The target was the small ribosomal subunit protein bS6 from Clostridia.

Target sequence: MEKVINSYETLFIADVTGGEEATKATVAKFTDIIAKNAEIVEIADWGKRRLAYPINDMPEGYYTVVTFKSEPAFPAELERLYNIDESVMRSMVIKLEYEAVAKAEAAPAEEAPVEETAAEAAPAAEETVEAPATEATAE

Starting nanobody, numbered sequentially along the chain: QLQLVESGGGLVQAGGSMRLSCAASGTIYDYEVGWHRQAPGKQRELVAKILRGLPDYDDSVKGRFTISRDNTKNTVYLQMNSLKVEDTAVYYCAAEDMRVPGKIYWGQGTQVTVSS

Co-folded model of the target and the binder:
Amino acid sequence: MEKVINSYETLFIADVTGGEEATKATVAKFTDIIAKNAEIVEIADWGKRRLAYPINDMPEGYYTVVTFKSEPAFPAELERLYNIDESVMRSMVIKLEYEAVAKAEAAPAEEAPVEETAAEAAPAAEETVEAPATEATAE
Amino acid sequence: QLQLVESGGGLVQAGGSMRLSCAASGTIYDYEVGWHRQAPGKQRELVAKILRGLPDYDDSVKGRFTISRDNTKNTVYLQMNSLKVEDTAVYYCAAEDMRVPGKIYWGQGTQVTVSS
């Protein structure tokens, strides 16, 4: 049978009340889980940001987005692990309708000797630049 | 230079429903998109927001309003049910670039009037 590898994205918001060290430990816990079960394509650390609506009287959370490739069974396990960890305030996992590729062409050459993934041509790399990069805050 | 265009506002009787749309000129993938409203004599307030598939709501609208997005149309919707007179306001769509804190684009606003 063919192996099925899909592209996914997860967003999770970590509790910051335990301080910077505890917050970083929560982020590392889940990025390590993903690294063990998937090929991480990109990590976007959006950092500590104010919540529009406090959760449990907490006005801030730490935002992390990870783009990864894995077999279909892993996303459900990741969601389960988020749900049992009290340090994760909010989370989601979505399947991408396009192949996840690294924006900066940082993939090891020895892993992809032929570059047939066309990673640098993928629309996902263009997505991180965004059409609104110009004039975004001019108003 | 992301442009946001709201539509769907108007006059509705209390208890009624209305759906607002916010169409973006480009991808909103890395944006937190929200609806704000400003009633006469009041400060503008956040009503609902959505980031990727993760929504949040002001307590005053929970259970009555639903925010959603259509990725294929770069459009965010606000379904407003069980409308009250106090929901009367100009509703603004706003998009904040999550990669560049403080970079916010605003629409021109659409009037929602709820009559008793």

Every structure and binding effect described here was predicted by computation, not measured.

## Variant 1: positions 27 and 52

With asparagine in place of Thr27 and leucine in place of Arg52, the nanobody's predicted binding was weaker. Thr27 in CDR1 had no lasting target contact, but Arg52 in CDR2 formed a salt bridge with target Glu9 and lay against target Trp46. The variant could not be placed reliably, perhaps because nothing made up for the lost arginine. The starting design remained the baseline.

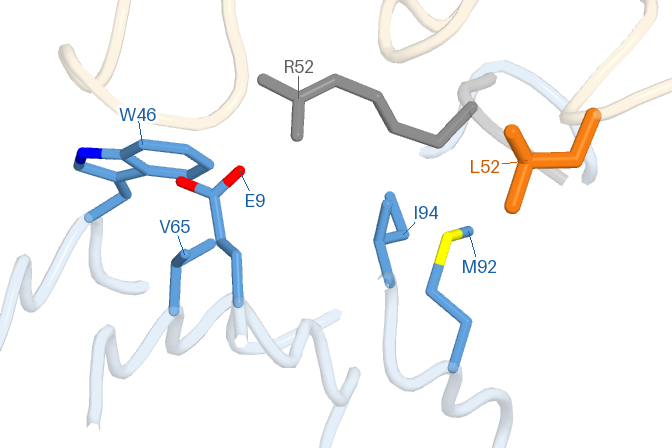
Leucine (orange) in place of Arg52 (gray), with target residues including Glu9, Trp46 and Met92 in blue. Only one of the repeated predictions is pictured each time, with dashes for its possible hydrogen bonds; a bond that most other predictions lack is treated as absent in the text.

## Variant 2: position 51

Phenylalanine in place of Leu51 weakened predicted binding and was dropped. This CDR2 leucine sat against target Leu11, Trp46 and Tyr63, a hydrophobic patch on the strands. No dependable complex emerged, so a poor fit for the larger, rigid ring was only an inference.

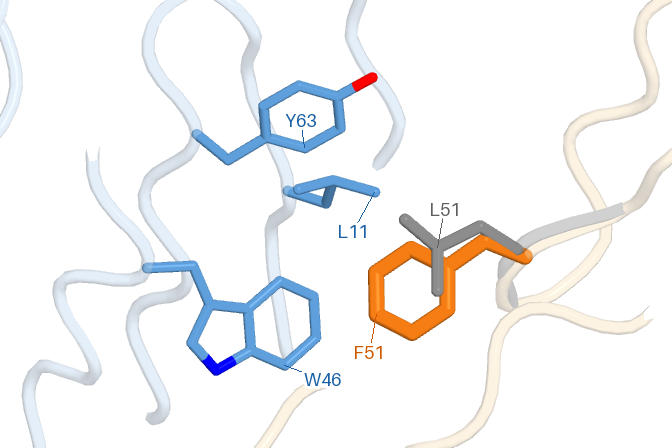
Phenylalanine in place of Leu51, overlaid on the baseline pose beside target Leu11, Trp46 and Tyr63.

## Variant 3: positions 29 and 52

Phenylalanine in place of Tyr29 and lysine in place of Arg52 gave weaker predicted binding. Both original residues engaged target Glu9, the CDR1 tyrosine through a hydrogen bond. Phenylalanine lacks the hydroxyl, and lysine keeps the charge without arginine's broad hydrogen-bonding group. Either could have mattered, but the pose was uncertain, and neither was kept.

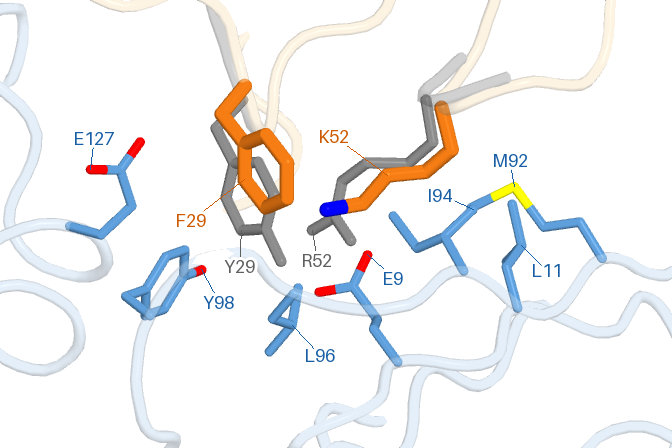
Lysine in place of Arg52 and phenylalanine in place of Tyr29, overlaid on the baseline pose near target Glu9, Leu11 and Met92.

## Variant 4: positions 57 and 98

Methionine in place of Tyr57, paired with tryptophan in place of Met98, weakened predicted binding. Tyr57 in CDR2 only grazed target Tyr53. Met98 in CDR3 nestled against target Trp46, Arg49 and Tyr63, with a backbone hydrogen bond to that arginine. A bulky indole may have fitted worse than flexible methionine, though no trustworthy pose showed this. The baseline stood.

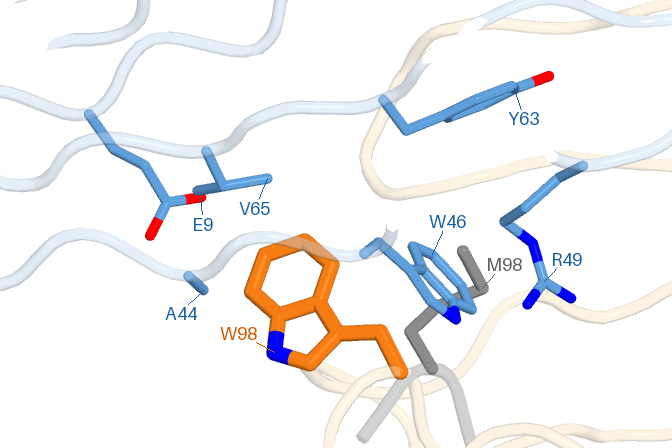
Tryptophan in place of Met98, near target Trp46, Arg49 and Tyr63.

## Variant 5: position 27

On its own, asparagine in place of Thr27 left predicted binding about the same and was not adopted. The pose shifted, but neither residue held a steady contact with the target. This pointed to the mutation at position 52 as the likely liability in variant 1.

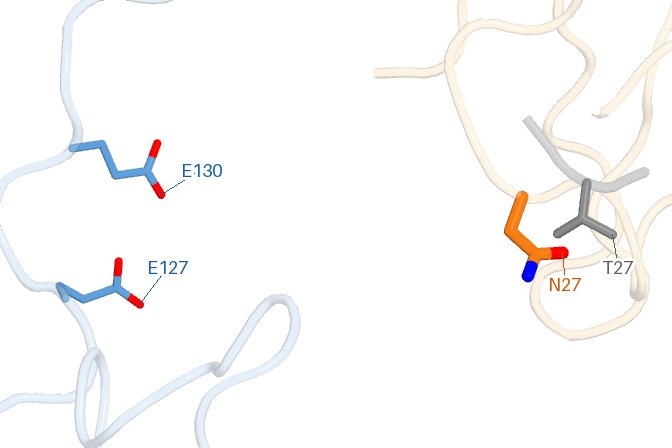
Asparagine in place of Thr27, with target Glu127 and Glu130.

## Variant 6: positions 31 and 103

With leucine in place of Tyr31 and arginine in place of Lys103, predicted binding was weaker, and the pair was discarded. Neither original residue, in CDR1 and CDR3 respectively, consistently touched the target, and the variant's placement was unresolved. The contacts did not explain the loss.

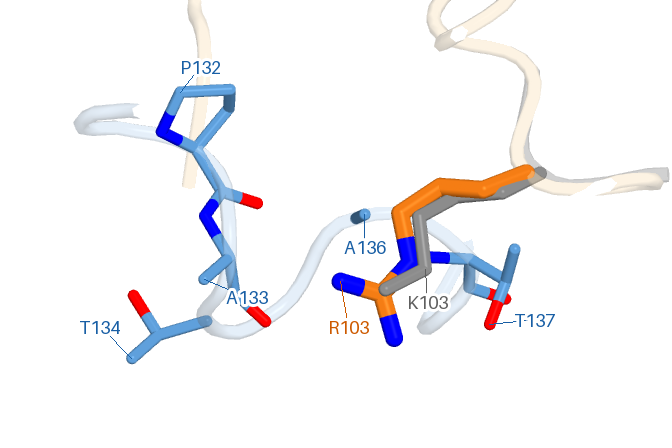
Arginine in place of Lys103, overlaid on the baseline pose near target Pro132, Ala133 and Thr134.

## Variant 7: positions 27 and 53

Asparagine in place of Thr27 together with alanine in place of Gly53 made predicted binding stronger. In a shifted pose, Asn27 still had no steady partner. Gly53 in CDR2 had brushed target Met92, and alanine lightly reached target Ile94 as well. Since asparagine alone had been neutral, alanine probably supplied the gain, by adding a methyl near hydrophobic residues or restricting the loop. Both mutations entered the baseline.

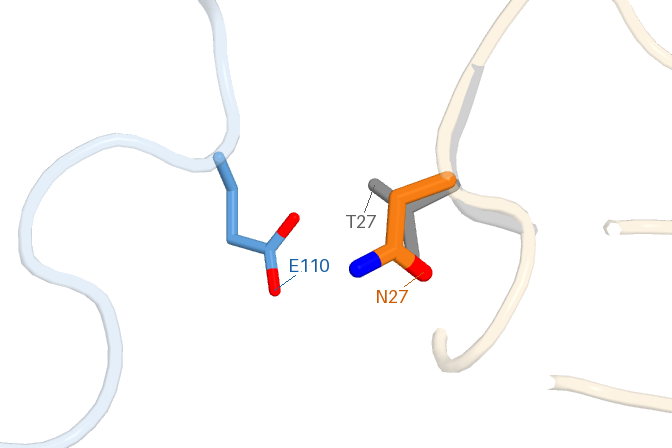
Asparagine in place of Thr27 near target Glu110, with the previous binder overlaid on the new pose.

## Variant 8: position 30

Tyrosine in place of Asp30 made predicted binding much weaker. In the baseline, this CDR1 aspartate rested against target Trp46. A large ring may have been hard to accommodate among the surrounding binder side chains, but there was no reliable structure to check. Asp30 stayed.

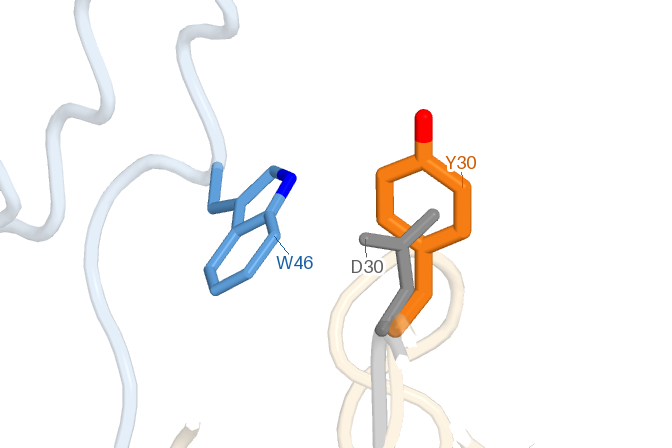
Tyrosine in place of Asp30, overlaid on the baseline pose beside target Trp46.

## Variant 9: positions 56 and 98

Glutamine in place of Asp56 and proline in place of Met98 led to weaker predicted binding. Asp56 in CDR2 had formed a salt bridge with target Arg90 and leaned on target Tyr53; in a different pose, neutral glutamine met target Met92 instead. Pro98 still touched target Trp46 and Arg49 but lost target Tyr63 and the backbone hydrogen bond, consistent with proline's missing amide hydrogen. Either mutation could have been costly, and both were dropped.

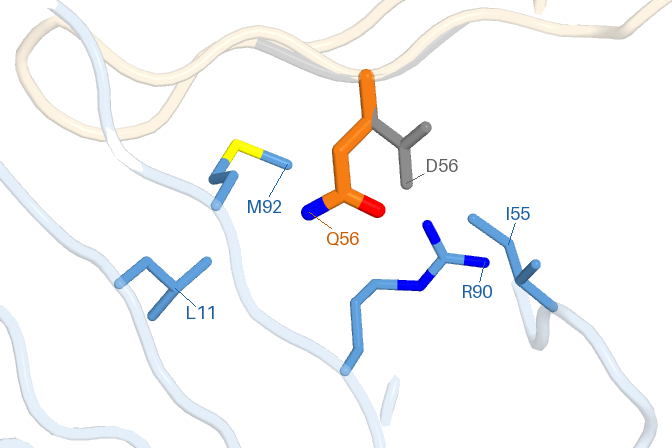
Glutamine in place of Asp56 near target Arg90 and Met92, with the previous binder overlaid on the new pose.

## Variant 10: positions 30 and 101

The variant with methionine in place of Asp30 and glutamine in place of Pro101 had far weaker predicted binding and was set aside. Asp30 had contacted target Trp46, while Pro101 in CDR3 lay against target Arg49. Longer, more flexible residues may have unsettled either loop, though no credible pose was available to show it.

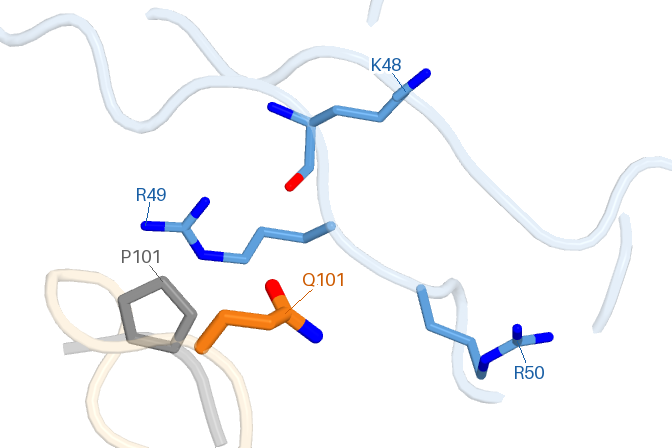
Glutamine in place of Pro101, overlaid on the baseline pose near target Lys48, Arg49 and Arg50.

## Variant 11: positions 51 and 58

Histidine in place of Leu51 and isoleucine in place of Asp58 sharply weakened predicted binding. Histidine brought a polar ring to the position facing the target's hydrophobic patch. Asp58 in CDR2 had rested on target Tyr53 and shared a backbone hydrogen bond with it. The result echoed variant 2, but paired mutations and an uncertain pose left the cause open. Neither was retained.

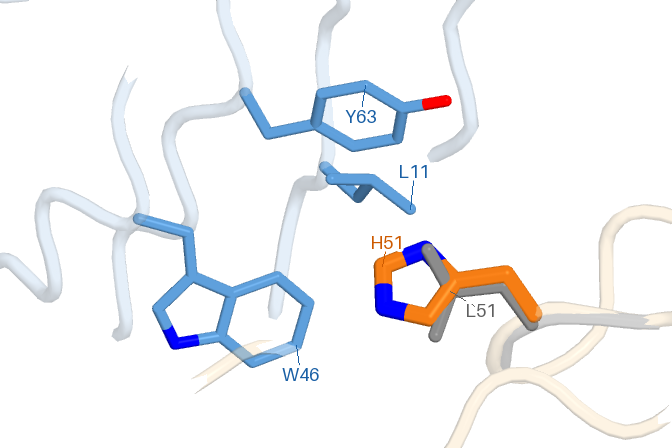
Histidine in place of Leu51, overlaid on the baseline pose beside target Leu11, Trp46 and Tyr63.

## Variant 12: position 55

With threonine in place of Pro55, predicted binding was stronger, and this became the baseline. The CDR2 proline had made a backbone hydrogen bond to target Arg90 in the starting design but had no steady contact after variant 7. Threonine restored that bond in a different pose. Because the contact used the backbone, the benefit may have come from freeing the loop of proline's constraint.

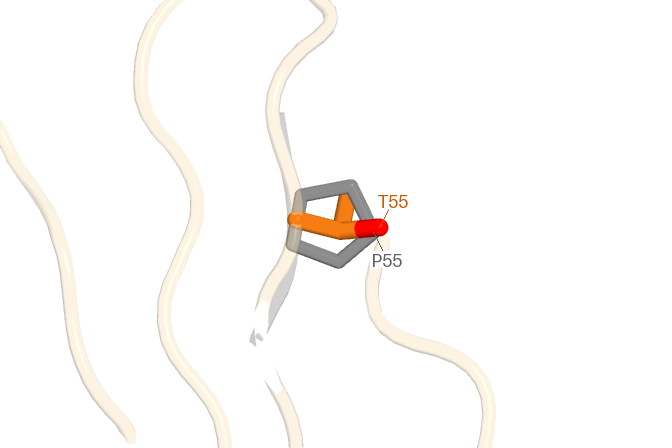
Threonine in place of Pro55, with no target residue close enough to be drawn.

## Variant 13: positions 29 and 30

Arginine in place of Tyr29 combined with tyrosine in place of Asp30 gave much weaker predicted binding. Tyr29 had touched and hydrogen-bonded to target Glu9, while Asp30 met target Trp46. The variant had no well-defined placement. Tyr30 had already been costly in variant 8, and arginine next to it evidently offered no rescue. The baseline was unchanged.

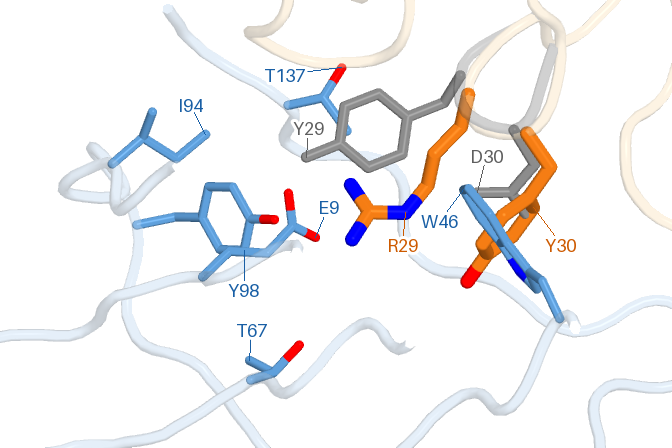
Arginine in place of Tyr29 and tyrosine in place of Asp30, overlaid on the baseline pose near target Glu9 and Trp46.

## Variant 14: positions 52 and 53

Glycine in place of both Arg52 and Ala53 left predicted binding far weaker, so both residues stayed. Arg52 had paired with target Glu9 and lain against target Trp46 and Met92, and Ala53 also contacted that methionine. Adjacent glycines removed these side chains and probably loosened CDR2, although the complex could not be modelled with confidence.

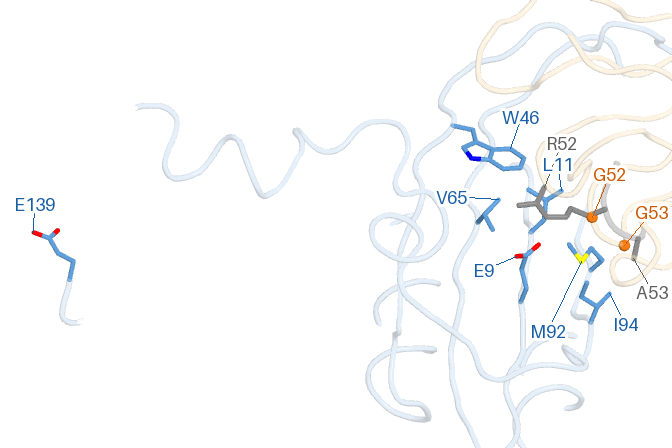
Glycine in place of Arg52 and Ala53, near target Glu9, Trp46 and Met92.

## Variant 15: positions 29 and 101

With arginine in place of Tyr29 and glutamate in place of Pro101, predicted binding was essentially unchanged. Arg29 formed salt bridges with target Glu9 and Glu111, and Glu101 formed one with target Arg49. However, the tyrosine and proline contacts were gone, and in the shifted pose binder Met98 no longer rested against target Arg49. These losses, plus the cost of stripping water from charges, may have cancelled the gains. The pair was not carried forward.

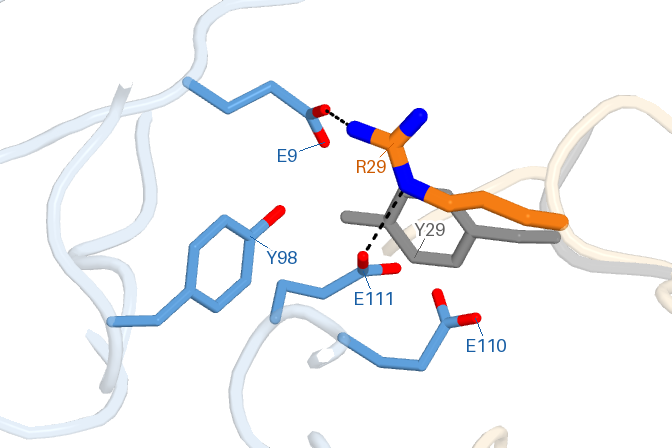
Arginine in place of Tyr29 near target Glu9 and Glu111, with the previous binder overlaid on the new pose.

## Variant 16: positions 32 and 96

Serine in place of Glu32 and methionine in place of Glu96 greatly weakened predicted binding. The glutamates, in CDR1 and CDR3, had only skimmed target Leu51 and Ala52, respectively. Serine found no steady partner, while methionine settled against target Leu51 in a different pose. These modest contact changes did not explain so large a loss. Both glutamates were retained.

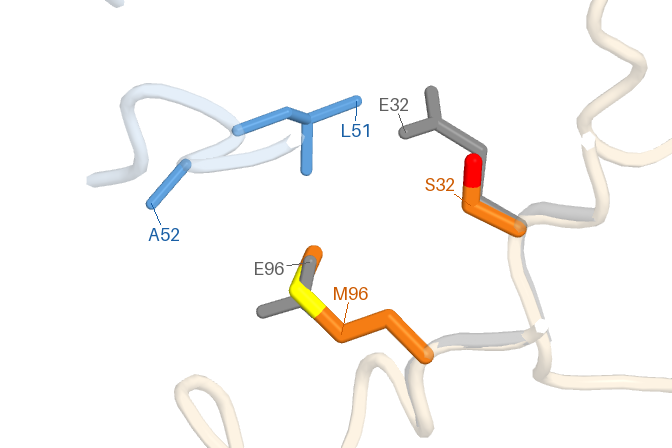
Methionine in place of Glu96 and serine in place of Glu32 near target Leu51 and Ala52, with the previous binder overlaid on the new pose.

## Variant 17: positions 30 and 52

Tyrosine in place of Asp30 together with leucine in place of Arg52 produced stronger predicted binding. In a different pose, Tyr30 hydrogen-bonded to target Glu9 and lay against it and target Trp46, taking over the arginine's partners. Leu52 kept the contact with target Met92 and added target Leu11, both suited to a hydrophobic side chain.

Each mutation had appeared in variants with weaker predicted binding, and Tyr30 had always been accompanied by Arg52. The likely reading was that tyrosine and arginine competed for the same space, whereas leucine made room and tyrosine compensated for the lost salt bridge. Both mutations joined the baseline.

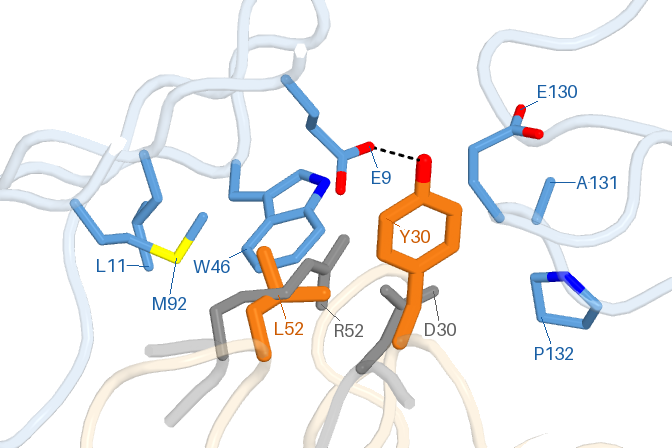
Leucine in place of Arg52 and tyrosine in place of Asp30, near target Glu9, Leu11, Trp46 and Met92.

## Variant 18: positions 98 and 105

With leucine in place of Met98 and phenylalanine in place of Tyr105, predicted binding was much weaker, and neither was kept. As the pose shifted, Leu98 retained target Trp46 and the backbone hydrogen bond to target Arg49 but lost the packing against target Arg49 and Tyr63. Position 105 in CDR3 had no steady contact either way. Leucine's shorter, branched shape was a plausible cause, although it was not tested alone.

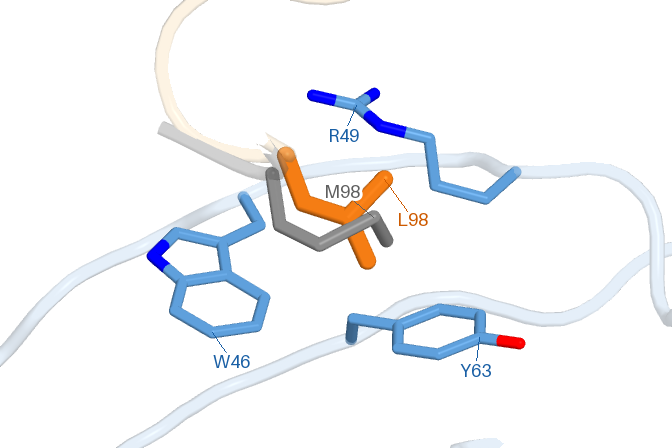
Leucine in place of Met98 near target Trp46, Arg49 and Tyr63, with the previous binder overlaid on the new pose.

## What the target wants from a binder

Variant 17 was the best design, with far stronger predicted binding than the start and a confidently modelled interface. It carried asparagine in place of Thr27, tyrosine in place of Asp30, leucine in place of Arg52, alanine in place of Gly53 and threonine in place of Pro55.

Final sequence: QLQLVESGGGLVQAGGSMRLSCAASGNIYYYEVGWHRQAPGKQRELVAKILLALTDYDDSVKGRFTISRDNTKNTVYLQMNSLKVEDTAVYYCAAEDMRVPGKIYWGQGTQVTVSS

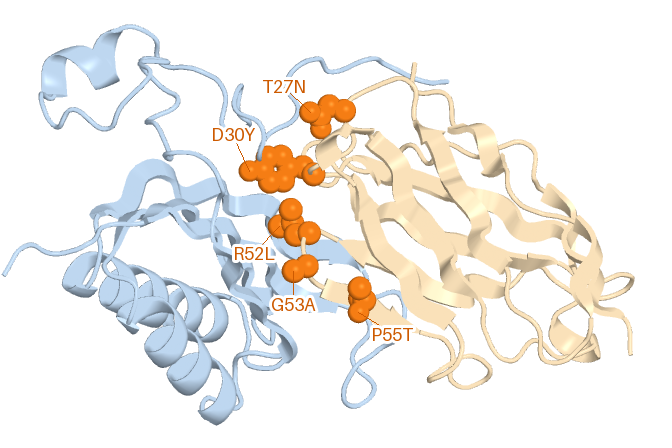
The final complex, with the target pale blue, the binder pale orange and side chains that differ from the start as orange spheres.

The predictions favored an aliphatic CDR2 over the target's strands. Binder Leu51 covered target Leu11, Trp46 and Tyr63, while binder Leu52, Ala53 and Leu54 gathered around target Met92. In CDR3, they favored long, flexible Met98 reaching target Trp46, Arg49 and Tyr63, supported by binder Arg99 and Pro101.

Polar contacts surrounded this core. Target Glu9 took hydrogen bonds from binder Tyr29 and Tyr30, and target Arg90 took a salt bridge from binder Asp56 and a backbone hydrogen bond from binder Thr55. Target Tyr53 was held by backbone hydrogen bonds with binder Asp58 and framework Leu46.

On the binder, the predictions argued against rings at position 51, Tyr30 alongside Arg52, and removing Arg52 without covering its partners. Replacing Met98, Asp56, Asp58 or the glutamates at 32 and 96 also looked unfavorable, though only paired mutations tested this. Extra salt bridges brought no net predicted gain, and positions 30 and 52 were best treated as a single choice.